# Designing a nanobody against a cyanovirin-N domain protein

The target, a cyanovirin-N domain-containing protein from Aspergillaceae: MRFTSTFLILAAAMGAIAAPNAEPVQLEARDERISVDICSGVNLGNCINIGIYTQHQCYNLNGSPVNDNVKSVRIPNGYRCRFWDSTKCNGGGTGDIQAPGNNNINGGSLSSIKCYKN

The starting nanobody: QVQLQESGGGLVQAGGSLRLSCATSTHLSDINEMAWFRQAPGKEREFVAVLDLIAGKTDYANSVKNRFTISRDNAKNTVYLQMNSLKPEDTAVYYCAARGFFGAGWSASEFDNWGQGTQVTVSS

The site spans target strand residues Arg33 to Ser35, Ile48 to Tyr53 and Cys58 to Asn60, with loop residues Gln57 and Asn62 to Pro65. The binder's CDR3 pairs backbone to backbone with target Asn49 and Gly51, while CDR2 rests on target Tyr53 and Tyr59.

Numbering is sequential along each chain, not by an antibody scheme, and residues belong to the binder unless assigned to the target. All structures and outcomes here are computed, not measured. Each variant is compared with the working design, the best so far.

## 1. F101Y + A104W

In CDR3, Phe101 touches target Ser64. Ala104 lies against target Asn49 and Ile50, and its backbone hydrogen-bonds to target Arg33 and Asn49. Does this pair compromise recognition?

Prediction: No, recognition improves, and both substitutions are kept.

Tyr101 adds target Ile48. Trp104 retains the backbone bonds and spreads over target Arg33, Ile34, Ser35 and Gly51. Broader coverage probably helps, though neither substitution is tested alone.

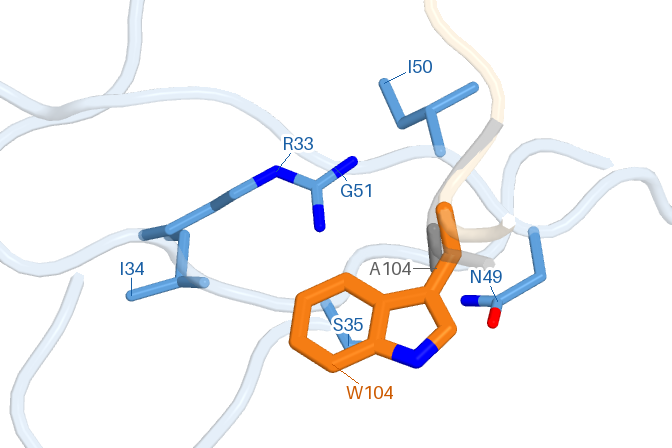
A104W beside target Arg33 to Ser35 and Asn49 to Gly51, with the old side chain gray, the new orange and the target blue. Here and below, any dashes link polar atoms that lie close in one sampled model; the discussion ignores those that don't recur across predictions.

## 2. G100L + F102Y

Gly100 grazes target Asn60 and Asn62. Phe102 nestles among target Ile50, Ile52, Tyr59, Asn60 and Leu61, with a backbone bond to target Gly51. Is this variant a stronger binder?

Prediction: No, weaker.

Tyr102 keeps only target Tyr59, the bond to target Gly51 shifts to Gly103, and Leu100 gains nothing. Either added bulk could be displacing the loop.

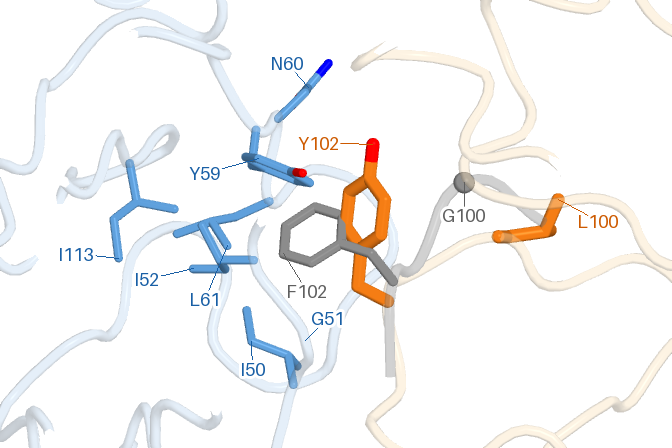
F102Y and G100L with target Ile50 to Ile52 and Tyr59 to Leu61.

## 3. F102E

Here an acid replaces Phe102 in the same largely hydrophobic patch. Is F102E affinity-enhancing, affinity-reducing or affinity-neutral?

Prediction: Roughly affinity-neutral, so the working design stands.

Glu102 loses most packing but holds target Tyr59 and the bond to target Gly51. The backbone pairing may matter more than the ring.

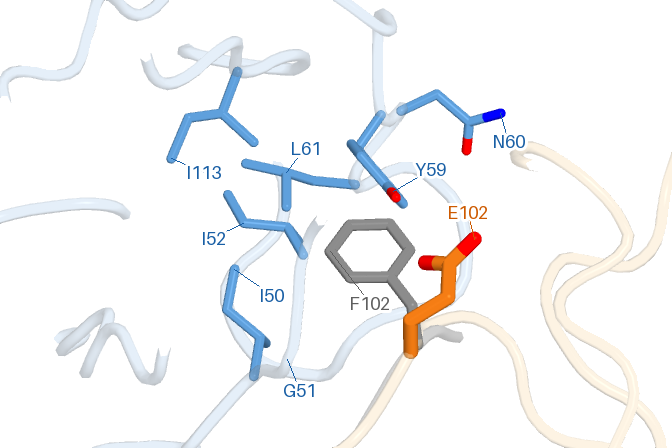
F102E with target Ile50 to Ile52 and Tyr59 to Leu61.

## 4. E33W + K57V + F102I

Glu33 in CDR1 brushes target Arg33. Lys57 in CDR2 leans on target Tyr53 and forms a salt bridge with target Asp31. Phe102 occupies its patch. How does this trio change binding?

Prediction: It erodes binding severely.

The variant has no reliable modelled placement, so contacts cannot identify the cause.

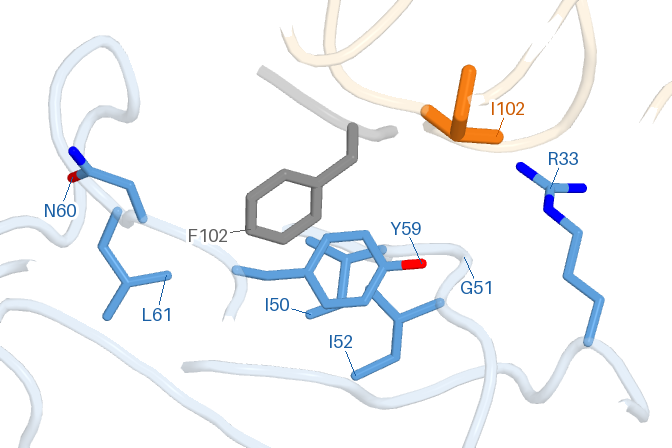
F102I, with the variant overlaid on the earlier pose, near target Ile50, Ile52 and Tyr59.

## 5. G103L + W106Y

In CDR3, the Gly103 backbone bonds to target Arg33, and Trp106 rests against that arginine. Does this variant bind less or more avidly?

Prediction: Far more avidly. It becomes the working design.

Leu103 preserves the backbone bond, Tyr106 adds a hydrogen bond to target Arg33, and Tyr101 now reaches target Gly63 and Pro65. The new bond, a stiffer loop, or both may be responsible.

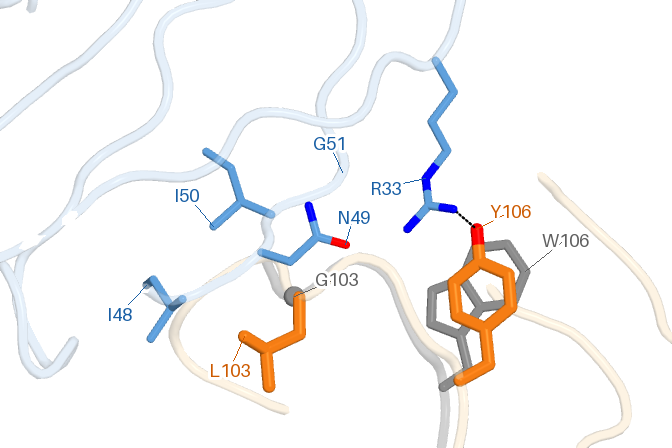
G103L and W106Y with target Arg33 and Ile48 to Gly51.

## 6. D52N

Asp52 in CDR2 touches target Tyr53 and Tyr59, hydrogen-bonding to the latter. What does D52N do to affinity?

Prediction: It leaves affinity about the same, and Asp52 stays.

Asn52 contacts only target Tyr53, suggesting that the charge and hydrogen bond are dispensable with a similarly shaped polar residue.

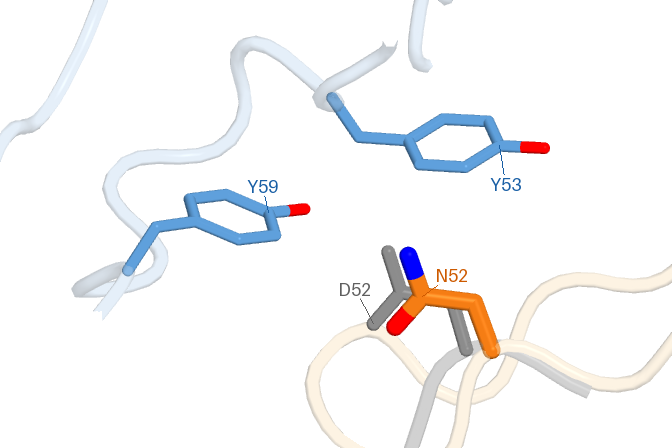
D52N with target Tyr53 and Tyr59.

## 7. I54V + F102L

Ile54 in CDR2 meets target Gln57 and Tyr59, while Phe102 now sits against target Ile52 and Tyr59. Do these smaller side chains compromise recognition?

Prediction: Yes, badly.

Val54 keeps its partners, but Leu102 loses target Ile52, and the Lys57 salt bridge disappears. These modest changes do not fully explain so large a drop.

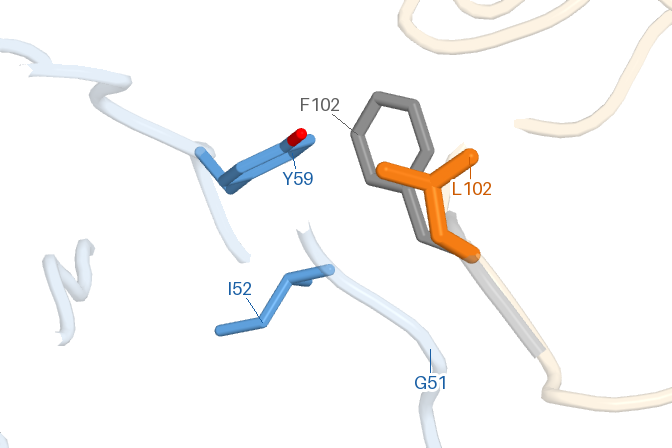
F102L with target Gly51, Ile52 and Tyr59.

## 8. D52V + G100I

Asp52 bonds to target Tyr59, and Gly100 skims target Asn62. Is the variant with branched side chains at both positions a stronger binder?

Prediction: No, weaker.

Val52 loses target Tyr59, and Ile100 merely brushes target Gly63. Asn52 lost the same contact harmlessly, so valine's nonpolar shape or the loss of glycine's flexibility seems likelier to blame.

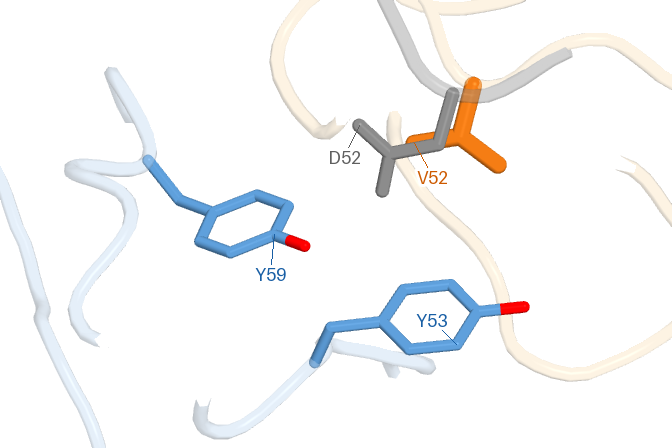
D52V with target Tyr53 and Tyr59.

## 9. G100S + F102L

Gly100 borders target Asn62, and Phe102 touches target Ile52 and Tyr59 while pairing with target Gly51. Does this pair enhance affinity, reduce it or neither?

Prediction: It is affinity-reducing.

Ser100 makes only glancing contact. Leu102 loses both target Ile52 and the backbone bond, hinting that one substitution or both unsettle the pairing.

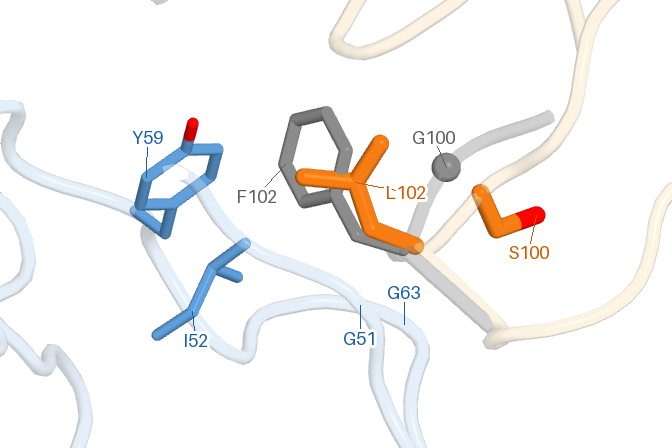
F102L and G100S with target Gly51, Ile52, Tyr59 and Gly63.

## 10. D52V + F102S

Asp52 and Phe102 both contact target Tyr59, from different loops. How does replacing them together change binding?

Prediction: It erodes binding sharply.

Val52 leaves target Tyr59 and scarcely reaches target Tyr53. Ser102 keeps its backbone bond and target Tyr59 but loses target Ile52. Thinning both contacts at once may be too much.

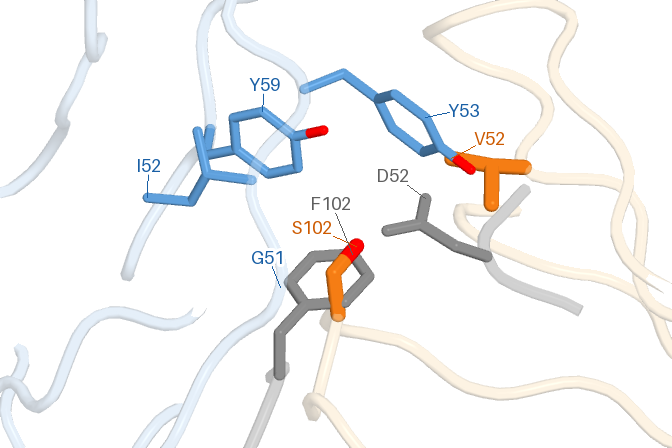
F102S and D52V with target Gly51, Ile52, Tyr53 and Tyr59.

## 11. I54V + A55P + F102L

Ala55 in CDR2 tucks against target Tyr53 and Gln57, while Ile54 and Phe102 share target Tyr59. Does this variant bind less or more avidly?

Prediction: Much less avidly.

No dependable pose emerges. Proline might distort CDR2, but the other two substitutions already fared poorly without it.

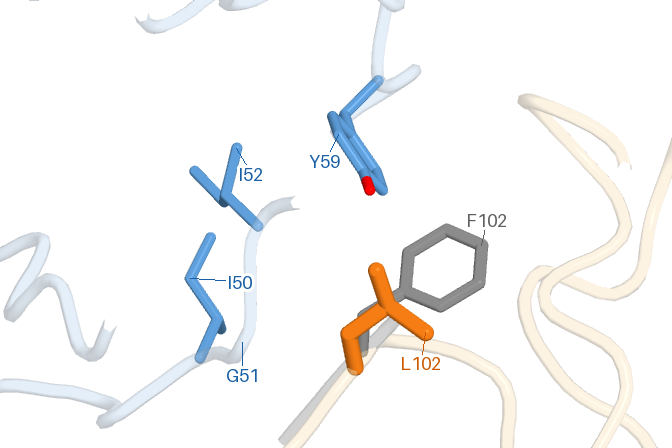
F102L with target Ile50 to Ile52 and Tyr59.

## 12. I54L + L103F

Ile54 touches target Gln57 and Tyr59, and Leu103 bonds to target Arg33 through its backbone. What does this pair do to affinity?

Prediction: It reduces affinity.

Phe103 gains target Ile48 and Pro65, but Leu54 loses target Gln57, and Asp52 no longer packs against target Tyr59. A poorer CDR2 fit may outweigh the added contact.

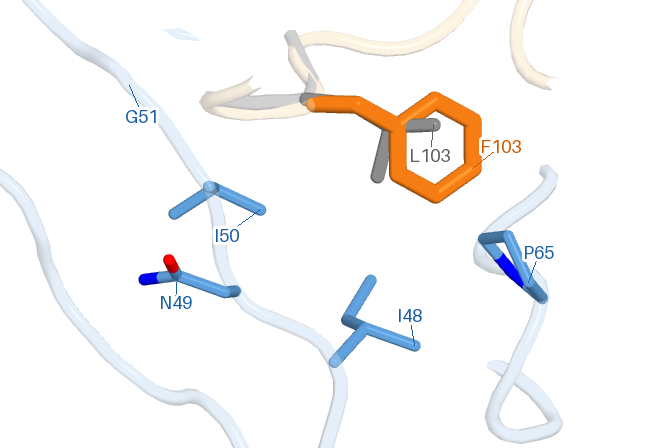
L103F with target Ile48 to Gly51 and Pro65.

## 13. F102P

Phe102 lies against target Ile52 and Tyr59, its backbone paired with target Gly51. Does proline compromise recognition?

Prediction: No, recognition improves, and F102P is carried forward.

Pro102 keeps these contacts and adds target Ile50, although the Lys57 salt bridge goes. Proline lacks a backbone NH but can still accept a hydrogen bond, and its compact ring probably holds the loop in a suitable shape.

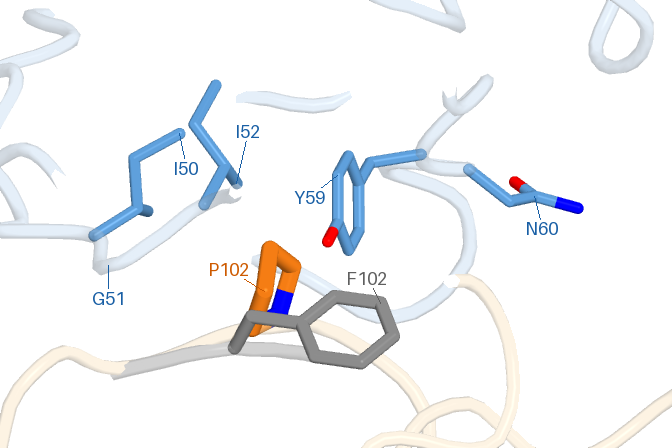
F102P with target Ile50 to Ile52, Tyr59 and Asn60.

## 14. I54V + K57I

Ile54 meets target Gln57 and Tyr59, and Lys57 touches target Asp31 and Tyr53. Is this variant a stronger binder?

Prediction: No, about equivalent, and it is not adopted.

Both new residues keep the same partners, suggesting that position 57 needs no charge. Val54's acceptability here also casts suspicion on Leu102 in variant 7, though the background differs.

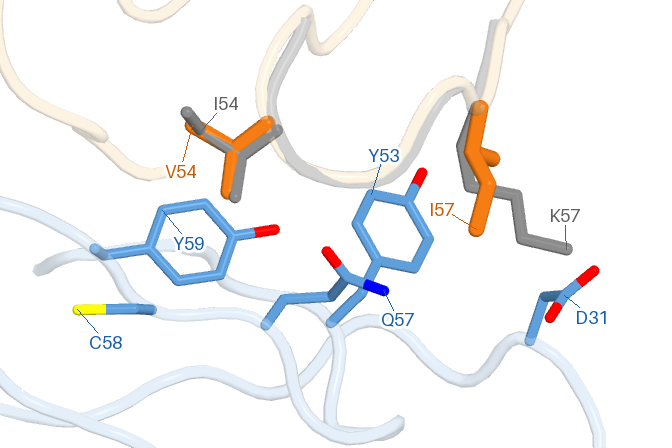
I54V and K57I with target Asp31, Tyr53 and Gln57 to Tyr59.

## 15. I54L + A55M + P102F

Ile54 and Ala55 cover target Tyr53, Gln57 and Tyr59, while Pro102 touches target Ile50, Ile52 and Tyr59. Is this trio affinity-enhancing, affinity-reducing or affinity-neutral?

Prediction: Strongly affinity-reducing.

Leu54 and Met55 keep their partners, but Phe102 misses both target isoleucines and Asp52 loses both target tyrosines. Crowding in CDR2 may compound the loss of proline.

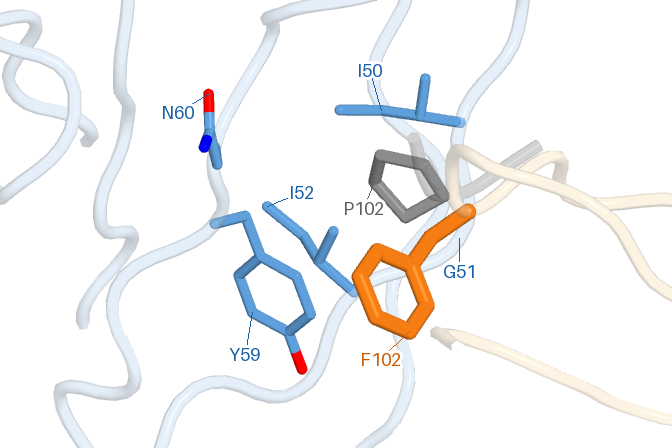
P102F with target Ile50 to Ile52, Tyr59 and Asn60.

## 16. A55E

Ala55 sets its methyl group against target Tyr53 and Gln57. How does glutamate change binding?

Prediction: It erodes binding greatly.

Glu55 has the same partners, and the Lys57 salt bridge returns, so contacts do not explain the loss. The position may be too snug for a longer, charged side chain.

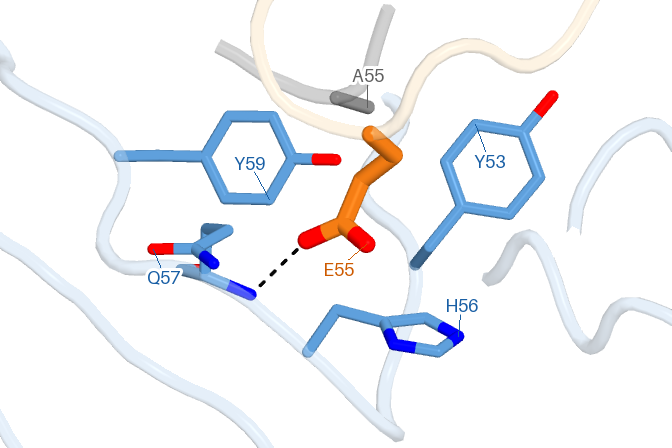
A55E with target Tyr53, His56, Gln57 and Tyr59.

## 17. E33L

Glu33 makes only slight contact with target Arg33. Does the E33L variant bind less or more avidly?

Prediction: Less avidly.

Leu33 has no lasting target contact. An acid here may offset the positive charge of target Arg33 and Arg99 in CDR3, which lie close together.

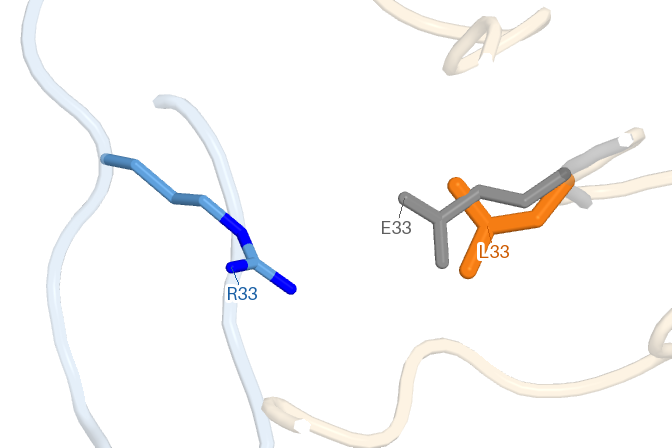
E33L with target Arg33.

## 18. E33D + K57I + A108P

Glu33 brushes target Arg33, Lys57 touches target Asp31 and Tyr53, and Ala108 in CDR3 makes no consistent contact. What does this trio do to affinity?

Prediction: It raises affinity, and all three are kept.

Ile57 touches only target Tyr53, while Asp33 and Pro108 have no stable target partners. Contacts do not explain the gain. Proline may steady CDR3 while aspartate preserves the charge, but no substitution can be singled out.

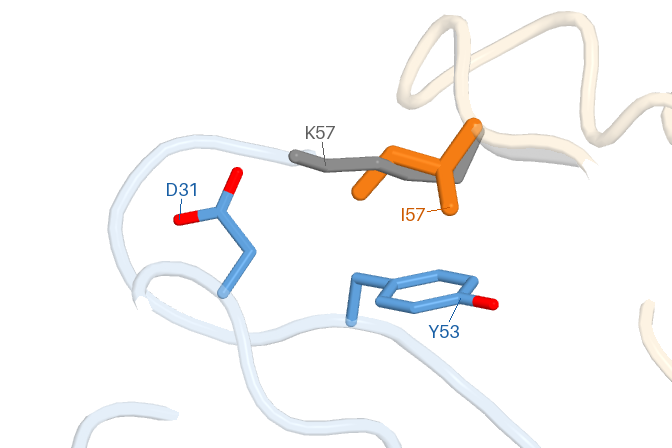
K57I with target Asp31 and Tyr53, the old binder overlaid on the new pose.

## What this target wants from a binder

Variant 18 is the best overall, with a confidently modelled interface and far better predicted binding than the start. It carries E33D + K57I + F101Y + F102P + G103L + A104W + W106Y + A108P.

Its sequence: QVQLQESGGGLVQAGGSLRLSCATSTHLSDINDMAWFRQAPGKEREFVAVLDLIAGITDYANSVKNRFTISRDNAKNTVYLQMNSLKPEDTAVYYCAARGYPLWGYSPSEFDNWGQGTQVTVSS

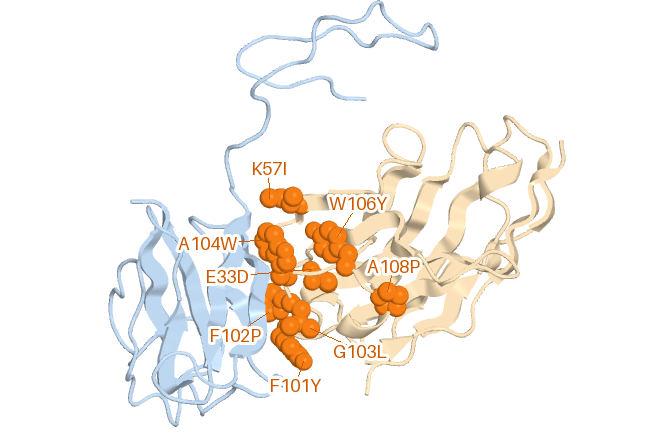
The final complex, target pale blue and binder pale orange, with side chains that differ from the start as orange spheres.

The predictions favor an interface carried by CDR3, with backbone bonds from positions 102 to 104 to target Gly51, Asn49 and Arg33. Around these, they favor Tyr101 against target Ile48 and Gly63 to Pro65, rigid Pro102 among target Ile50, Ile52 and Tyr59, Leu103, broad Trp104 across the strands, and Tyr106 bonded to target Arg33. Of these, only proline's benefit is shown in isolation.

Along the target's Tyr53 and Tyr59, they favor a small polar residue at 52, isoleucine or valine at 54, and alanine at 55. Isoleucine serves at 57, where a salt bridge appears unnecessary. Position 33 seems best kept acidic.

The clearest things to avoid are glutamate at 55 and leucine at 33, each predicted to weaken binding alone. Replacing Gly100, or placing valine at 52 or leucine at 54 or 102, also looks risky, though that evidence comes only from combinations.